# Fitting a Minibinder to the Acidic Loops of a DUF551 Protein

A surface crowded with carboxylates is awkward to bind, because covering a charged group strips away water that a partner must compensate for. The site considered here, on a DUF551 domain-containing protein from Blautia hansenii, posed this problem on loops that also carried nonpolar side chains. All structures and binding outcomes below came from computer prediction, and none was measured experimentally.

Target sequence: MNVLEKILEEIKEATFQEDAPIYMGDMEVDGYVRASRIEEIIRSHMDDGSKSDWIPCSERLPEKPVFGEDSYIVQTNNIITPFSAFWDGEEWTDVSDDKVKGVIAWQPLPKRYKGK

Starting binder, 93 residues: NPLAASPEMRQAVLEVIDEVLERLGIPGIRMTPVFEGGVWLVRIELDGEVEIVIFDVRDPSDIADNKKMLLRKLFRGVKNKWPEKFEAAAAAQ

Predicted starting complex, target first:
Amino acid sequence: MNVLEKILEEIKEATFQEDAPIYMGDMEVDGYVRASRIEEIIRSHMDDGSKSDWIPCSERLPEKPVFGEDSYIVQTNNIITPFSAFWDGEEWTDVSDDKVKGVIAWQPLPKRYKGK
Amino acid sequence: NPLAASPEMRQAVLEVIDEVLERLGIPGIRMTPVFEGGVWLVRIELDGEVEIVIFDVRDPSDIADNKKMLLRKLFRGVKNKWPEKFEAAAAAQ
């Protein structure tokens, strides 16, 4: 669940709702929540919005590719900079087809850039 | 190397090709082994376009020992040149 979905879920949980329409003066509303409470919820997640969605290899590995290999961003235990590698269902390899050792986490590639 | 251009070597390359073609199932795709410039190549043709994949192998035992890598190279060549055809083939599995 991404950070925006978490924020929406918390706002929903904090929103007061009733079985019948709610009115604030003449305006019909579907629920209410204090603006300060919305600000609190958003601020509590601001650090989360900057984090990557790393998957530790100790928790799970990617699915076996349908054909050949799939590409991912990887973190190894000996190189600080993440980089792209191939997963063939059994091992990680680089563009030279050499084995990449020490992969401790992975994540999906970003969307392909489609600019002109 | 007297085995480099041999019928045995061509047959070994063809066996890798056949496995890839069977798994992809892309209509109209063709793959041809070519020995040129001292190396084996696989010429991939689809929709009037060509992609060349180099098999840097010396003899049939090199192909057997590196079969998984050679399959990946062919899949990668198709993916890089015809990504939409490749994705459609994968989705059909």
């Amino acid at each position: 669940m991404n950070v925006l979905e978490k924020i929406l879920e918390e706002i929903k949980e904090a929103t007061f709702q009733e079985d019948a329409p709610i009115y604030m003066g003449d305006m019909e509303v579907d629920g209410y929540v204090r603006a300060s409470r919305i600000e609190e919820i958003i601020r509590s997640h601001m650090d989360d919005g900057s984090k990557s969605d790393w998957i530790p290899c100790s928790e799970r590995l990617p699915e076996k590719p349908v054909f050949g290999e799939d590409s991912y961003i990887v973190q190894t235990n000996n190189i600080i900079t993440p980089f792209s590698a191939f997963w063939d269902g059994e091992e990680w390899t680089d563009v030279s087809d050499d084995k990449v050792k020490g992969v401790i986490a992975w994540q999906p590639l970003p969307k392909r850039y489609k600019g002109k | 190397n007297p085995l480099a251009a041999s019928p045995e070597m061509r047959q070994a390359v063809l066996e890798v090709i056949d496995e890839v073609l069977e798994r992809l199932g892309i209509p109209g795709i063709r793959m041809t082994p070519v020995f040129e410039g001292g190396v084996w190549l696989v010429r991939i043709e689809l929709d009037g376009e060509v992609e060349i994949v180099i098999f840097d192998v010396r003899d049939p035992s090199d192909i057997a020992d590196n079969k998984k890598m050679l399959l990946r190279k062919l899949f990668r060549g198709v993916k890089n040149k015809w990504p939409e055809k490749f994705e459609a083939a994968a989705a059909a599995q």

Initially, helix 2 of the binder presented Lys68, Arg72 and Arg76 to the target's Glu69, Asp88, Glu90 and Asp97. Binder residues Leu24, Phe75, Phe86, Ala89, Ala90 and Gln93 gathered around target Phe67. Each step altered the best design so far, called the incumbent, and was compared with it. All replacements were in the binder.

## Helix 2 and its neighbors

In step 1, Arg76→Gln was predicted to impair binding. The arginine had formed salt bridges with target Glu69 and Asp97 and rested against target Phe86. Glutamine offered only a hydrogen bond to the Glu69 backbone, and its shorter, neutral side chain was probably a poor substitute for a cation between carboxylates. The starting design remained the incumbent.

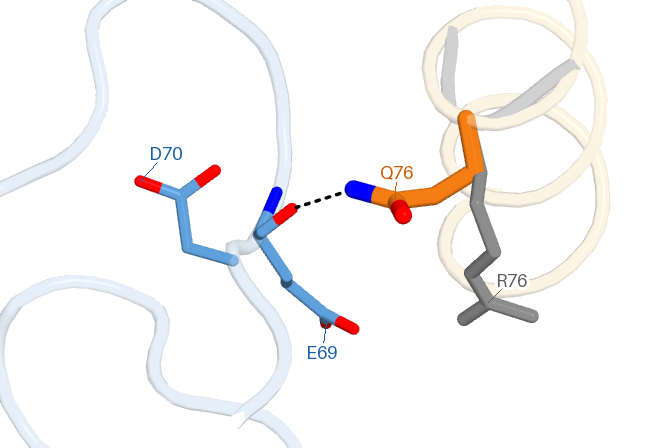
Arg76→Gln near target Glu69 and Asp70, with the old binder laid onto the new pose; in the close-ups, the old side chain is gray, the new one orange and target residues blue. Dashes in these pictures mark polar contacts in a single prediction; some don't hold up in repeat predictions, and the text doesn't count them.

Step 2 introduced Met69→Arg + Ala90→Lys, which came out ahead in the prediction and became the incumbent. Arg69 lay against target Asp97, as methionine had. On helix 3, Lys90 preserved alanine's contact with target Val66 and Phe67 and added a salt bridge to Asp70, while Arg76 gained a hydrogen bond to the backbone of target Val95. Extra positive charge plausibly suited the acidic surface, but neither replacement could be credited alone.

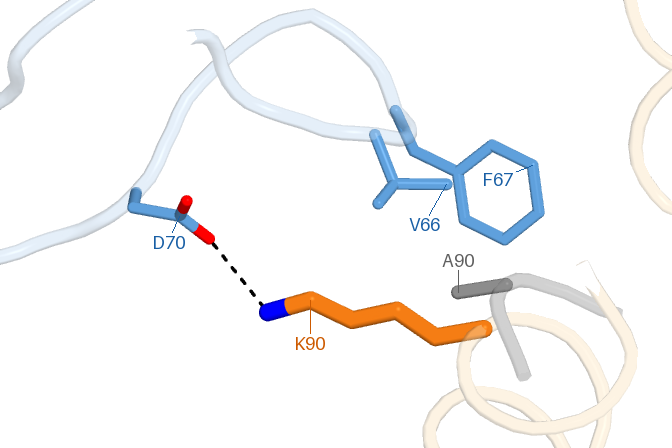
Ala90→Lys with target Val66, Phe67 and Asp70.

Arg76→Tyr + Ala89→Tyr, in step 3, was computed to be highly unfavorable and was discarded. The model could not place this binder with confidence, so its contacts were unknown. Tyrosine could not reproduce the salt bridges of Arg76, and a large ring may not have fitted where Ala89 met target Phe67. Either replacement, or both, could have been responsible.

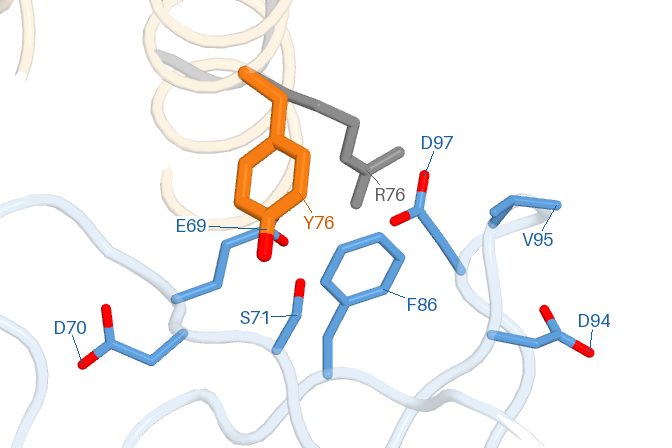
Arg76→Tyr laid onto the earlier design's pose, with target Glu69, Asp70, Ser71, Phe86, Asp94, Val95 and Asp97.

With Arg72→Phe in step 4, the modelled interaction got much weaker. The ring still touched target Gly68, Glu69 and Asp88, but arginine's salt bridges to Asp88 and Asp97 disappeared, as did the hydrogen bond from Arg76 to target Val95. Filling the space was evidently insufficient, and Arg72 stayed.

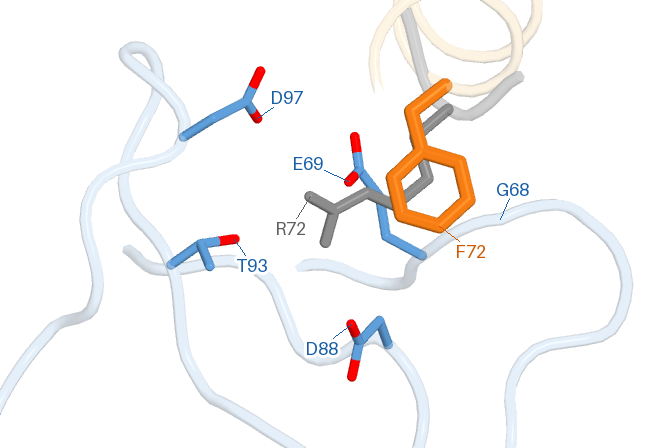
Arg72→Phe among target Gly68, Glu69, Asp88, Thr93 and Asp97.

Step 5, Arg72→Ala, also came out behind in the prediction, though less severely. Alanine reached only target Glu69, and the same salt bridges and Arg76 hydrogen bond were lost. The comparison suggested that removing the charge was costly, and that pressing a bulky nonpolar ring against carboxylates added a further penalty. Arginine was again retained.

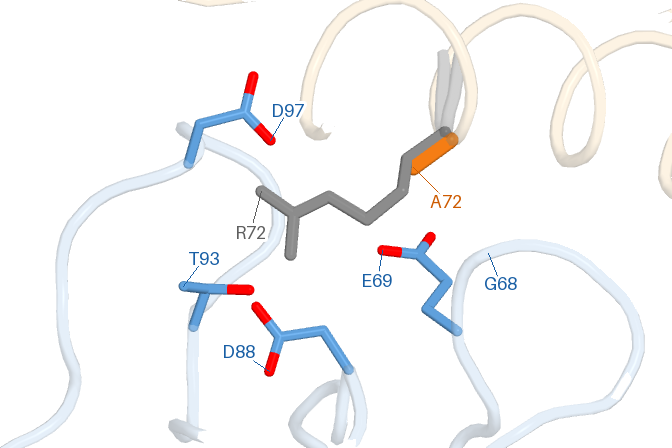
Arg72→Ala with target Gly68, Glu69, Asp88, Thr93 and Asp97.

In step 6, Arg69→Ala was predicted to be tolerated, with no clear gain or loss. Alanine scarcely reached target Asp97, while Arg72 picked up a salt bridge to target Glu69. Arg69 therefore seemed to contribute little in this design, although it remained in the incumbent. The result hinted, without proving it, that Lys90 had mattered more in step 2.

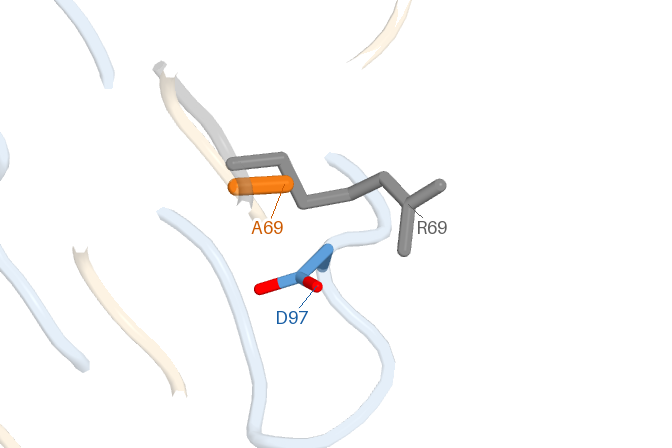
Arg69→Ala beside target Asp97.

Lys73→Arg was predicted to improve binding in step 7 and was carried forward. Lysine had only grazed target Asp97, whereas arginine formed a salt bridge with it. Since both carry a positive charge, the benefit probably came from the longer reach of arginine and the ability of its flat guanidinium group to pair with a carboxylate.

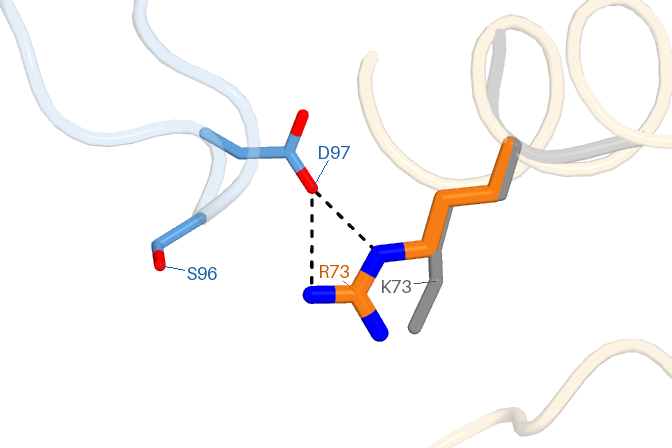
Lys73→Arg near target Ser96 and Asp97.

## The flanks of the interface

Step 8, Leu24→Ile on helix 1, left predicted binding essentially unchanged. Both isomers lay against target Phe67, so the contact apparently accepted either branching pattern. A salt bridge between Arg72 and target Asp88 was lost without evident cost. The incumbent kept leucine.

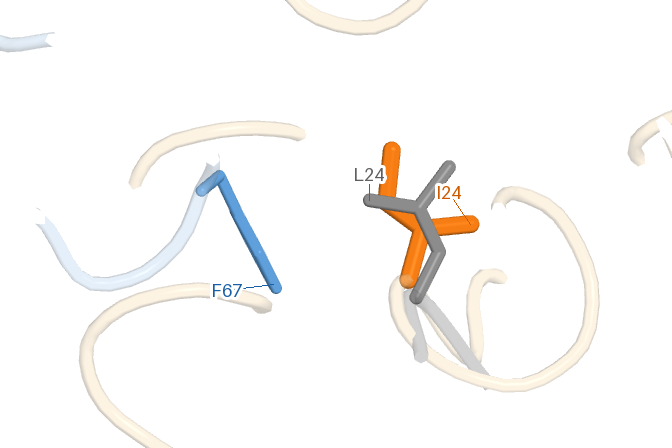
Leu24→Ile against target Phe67.

Arg73→Gln, in step 9, was computed to be unfavorable and was not adopted. Glutamine still reached target Asp97, but through a neutral hydrogen bond in place of the salt bridge. Taken with the lysine result, this suggested that position 73 was best served by a side chain combining positive charge with good reach.

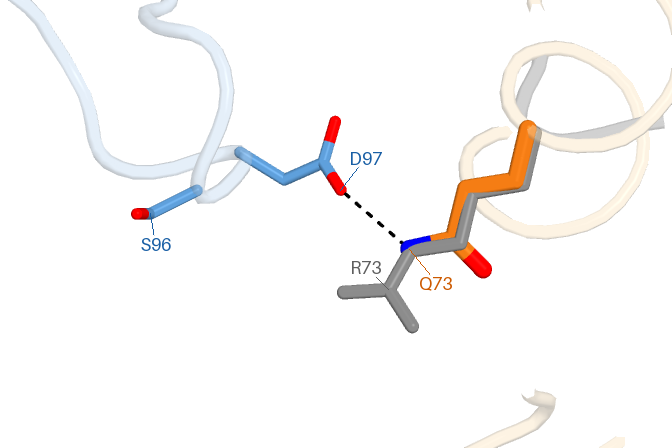
Arg73→Gln near target Ser96 and Asp97.

In step 10, Asp56→Glu made the modelled interaction stronger and gave a new incumbent. Neither side chain at this loop position held a steady contact with the target. However, nearby Arg58 gained a hydrogen bond to the backbone of target Ser96 and a salt bridge to Asp98, and Arg69 formed a salt bridge to target Asp97. The longer side chain may have repositioned the binder's loop, although the contacts did not reveal how.

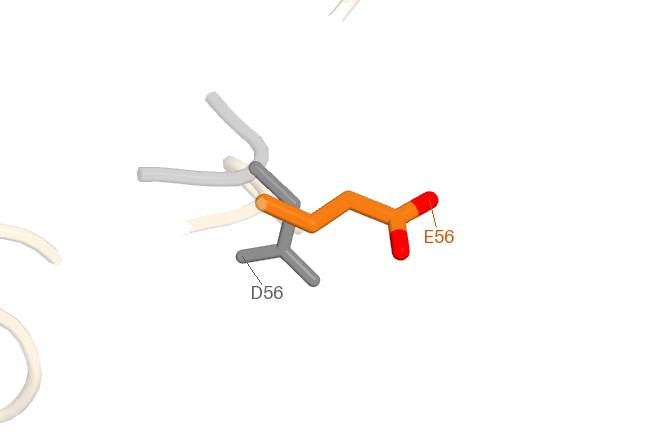
Asp56→Glu, with no target residue close enough to be drawn.

## Around target Phe67

Step 11, Phe75→Trp, was predicted to be severely damaging and was rejected. Tryptophan kept the contact with target Phe67 and extended it to Gly68. Meanwhile Arg72 lost its hold on target Gly68 and Thr93, and Lys68 traded target Asp88 for Glu91. The larger ring may have shifted helix 2 from its preferred seat.

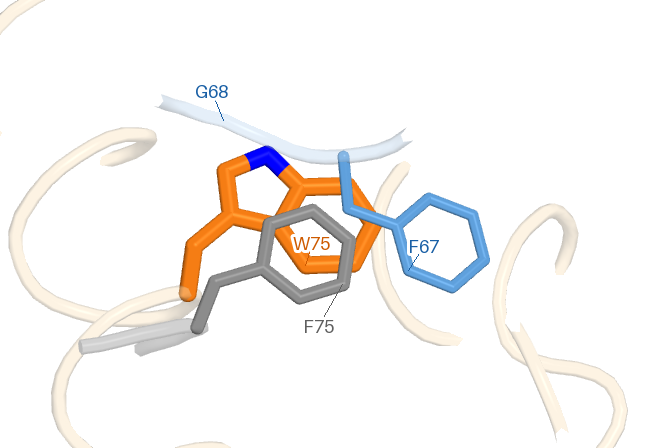
Phe75→Trp with target Phe67 and Gly68.

Phe75→Leu likewise fell far behind in the prediction at step 12, so phenylalanine stayed. Leucine still touched target Phe67, but Arg72 again lost Gly68 and Thr93, and Arg23 lost its hydrogen bond to the backbone of target Val66. With larger and smaller hydrophobic side chains both faring badly, the particular shape of phenylalanine appeared to help align the surrounding polar contacts.

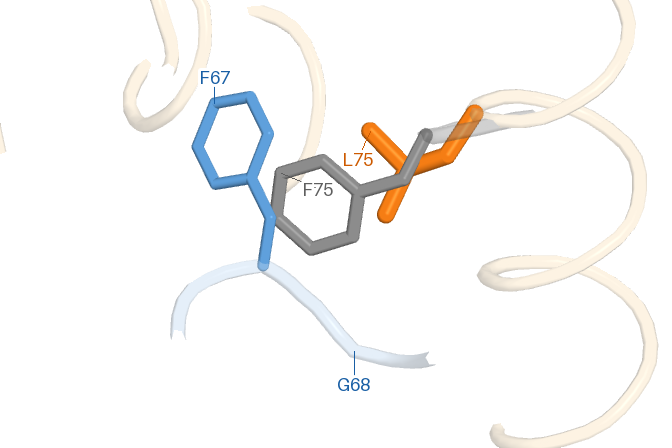
Phe75→Leu with target Phe67 and Gly68.

Step 13 repeated Leu24→Ile, now alongside Glu56, and it was again computed to be neutral. Isoleucine met target Phe67 as leucine did, with no contacts changed elsewhere. This supported the view that the isomers were interchangeable here, and the incumbent stood.

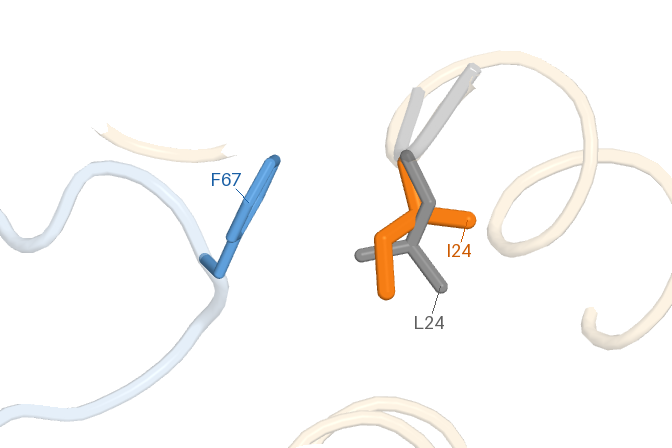
Leu24→Ile beside target Phe67.

In step 14, Leu24→Tyr was predicted to impair binding greatly and was set aside. Tyrosine also lay against target Phe67, but Arg72 lost its contacts with target Gly68 and Thr93, and Arg73 lost a hydrogen bond to the backbone of target Val95. New contacts elsewhere did not compensate. A space that accommodated leucine or isoleucine was probably too tight for a phenolic ring.

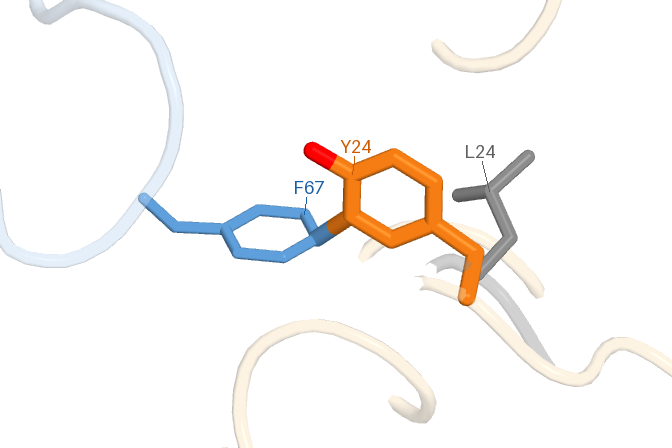
Leu24→Tyr at target Phe67, with the old binder laid onto the new pose.

Arg23→Gln weakened the modelled interaction in step 15, and arginine was kept. Glutamine leaned on target Phe67 but gave up the hydrogen bond to the Val66 backbone. Across the interface, Arg58 also lost its bonds to target Ser96 and Asp98, and Arg69 its salt bridge to Asp97. Arg23 may thus have anchored one edge in a way that steadied the other.

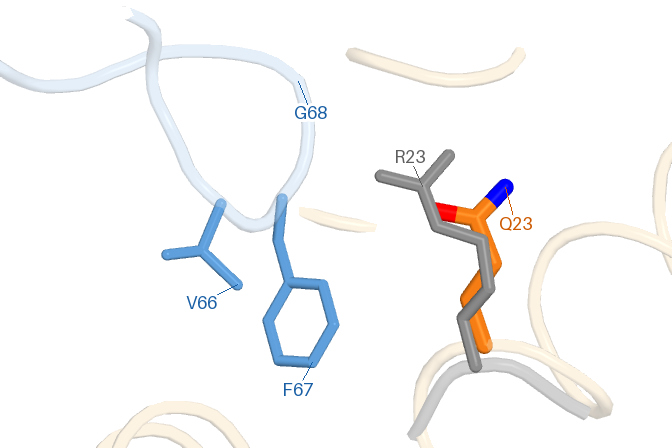
Arg23→Gln with target Val66, Phe67 and Gly68.

## The loop facing target Asp98

Step 16, Arg58→Asn, was computed to be unfavorable and left the incumbent in place. Arginine had hydrogen-bonded to the backbone of target Ser96, lain along Asp97 and paired with Asp98. The short, neutral asparagine made no lasting target contact. This supported the inference that Glu56 had helped indirectly, by bringing Arg58 into play.

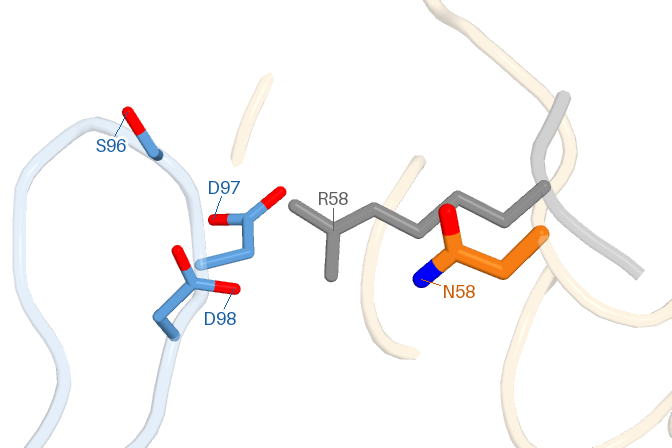
Arg58→Asn near target Ser96, Asp97 and Asp98.

## What the target wants

The best design was the incumbent from step 10, carrying Asp56→Glu + Met69→Arg + Lys73→Arg + Ala90→Lys. It was predicted to bind far better than the starting design, with a confidently modelled interface.

Final binder: NPLAASPEMRQAVLEVIDEVLERLGIPGIRMTPVFEGGVWLVRIELDGEVEIVIFEVRDPSDIADNKKRLLRRLFRGVKNKWPEKFEAAKAAQ

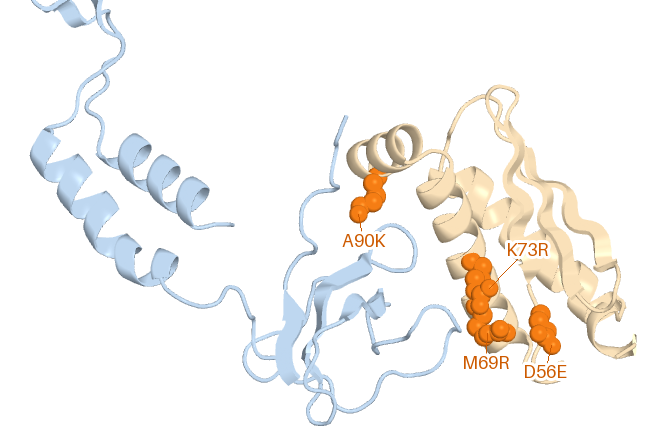
The whole final complex, with the target pale blue, the binder pale orange and the side chains that differ from the start as orange spheres.

The predictions favored long, positively charged side chains opposite the target's acidic loops. Binder Arg72 and Arg76 engaged target Glu69 and Asp97, Arg73 also paired with Asp97, and Arg58 reached Asp98, apparently helped by Glu56. Binder Arg23 held the backbone of target Val66. Lys90 added a salt bridge to target Asp70, though its benefit was never isolated, and position 69 accepted alanine when tested.

Around target Phe67, the predictions favored a close nonpolar fit, with phenylalanine at binder position 75 and leucine or isoleucine at 24. Binder Phe86, Ala89 and Gln93 completed this patch but were never varied individually. The replacements to avoid, according to the models, were neutral residues in place of the arginines at 23, 58, 72, 73 and 76, especially an aromatic ring at 72, along with tyrosine at 24 and larger or smaller substitutes for Phe75.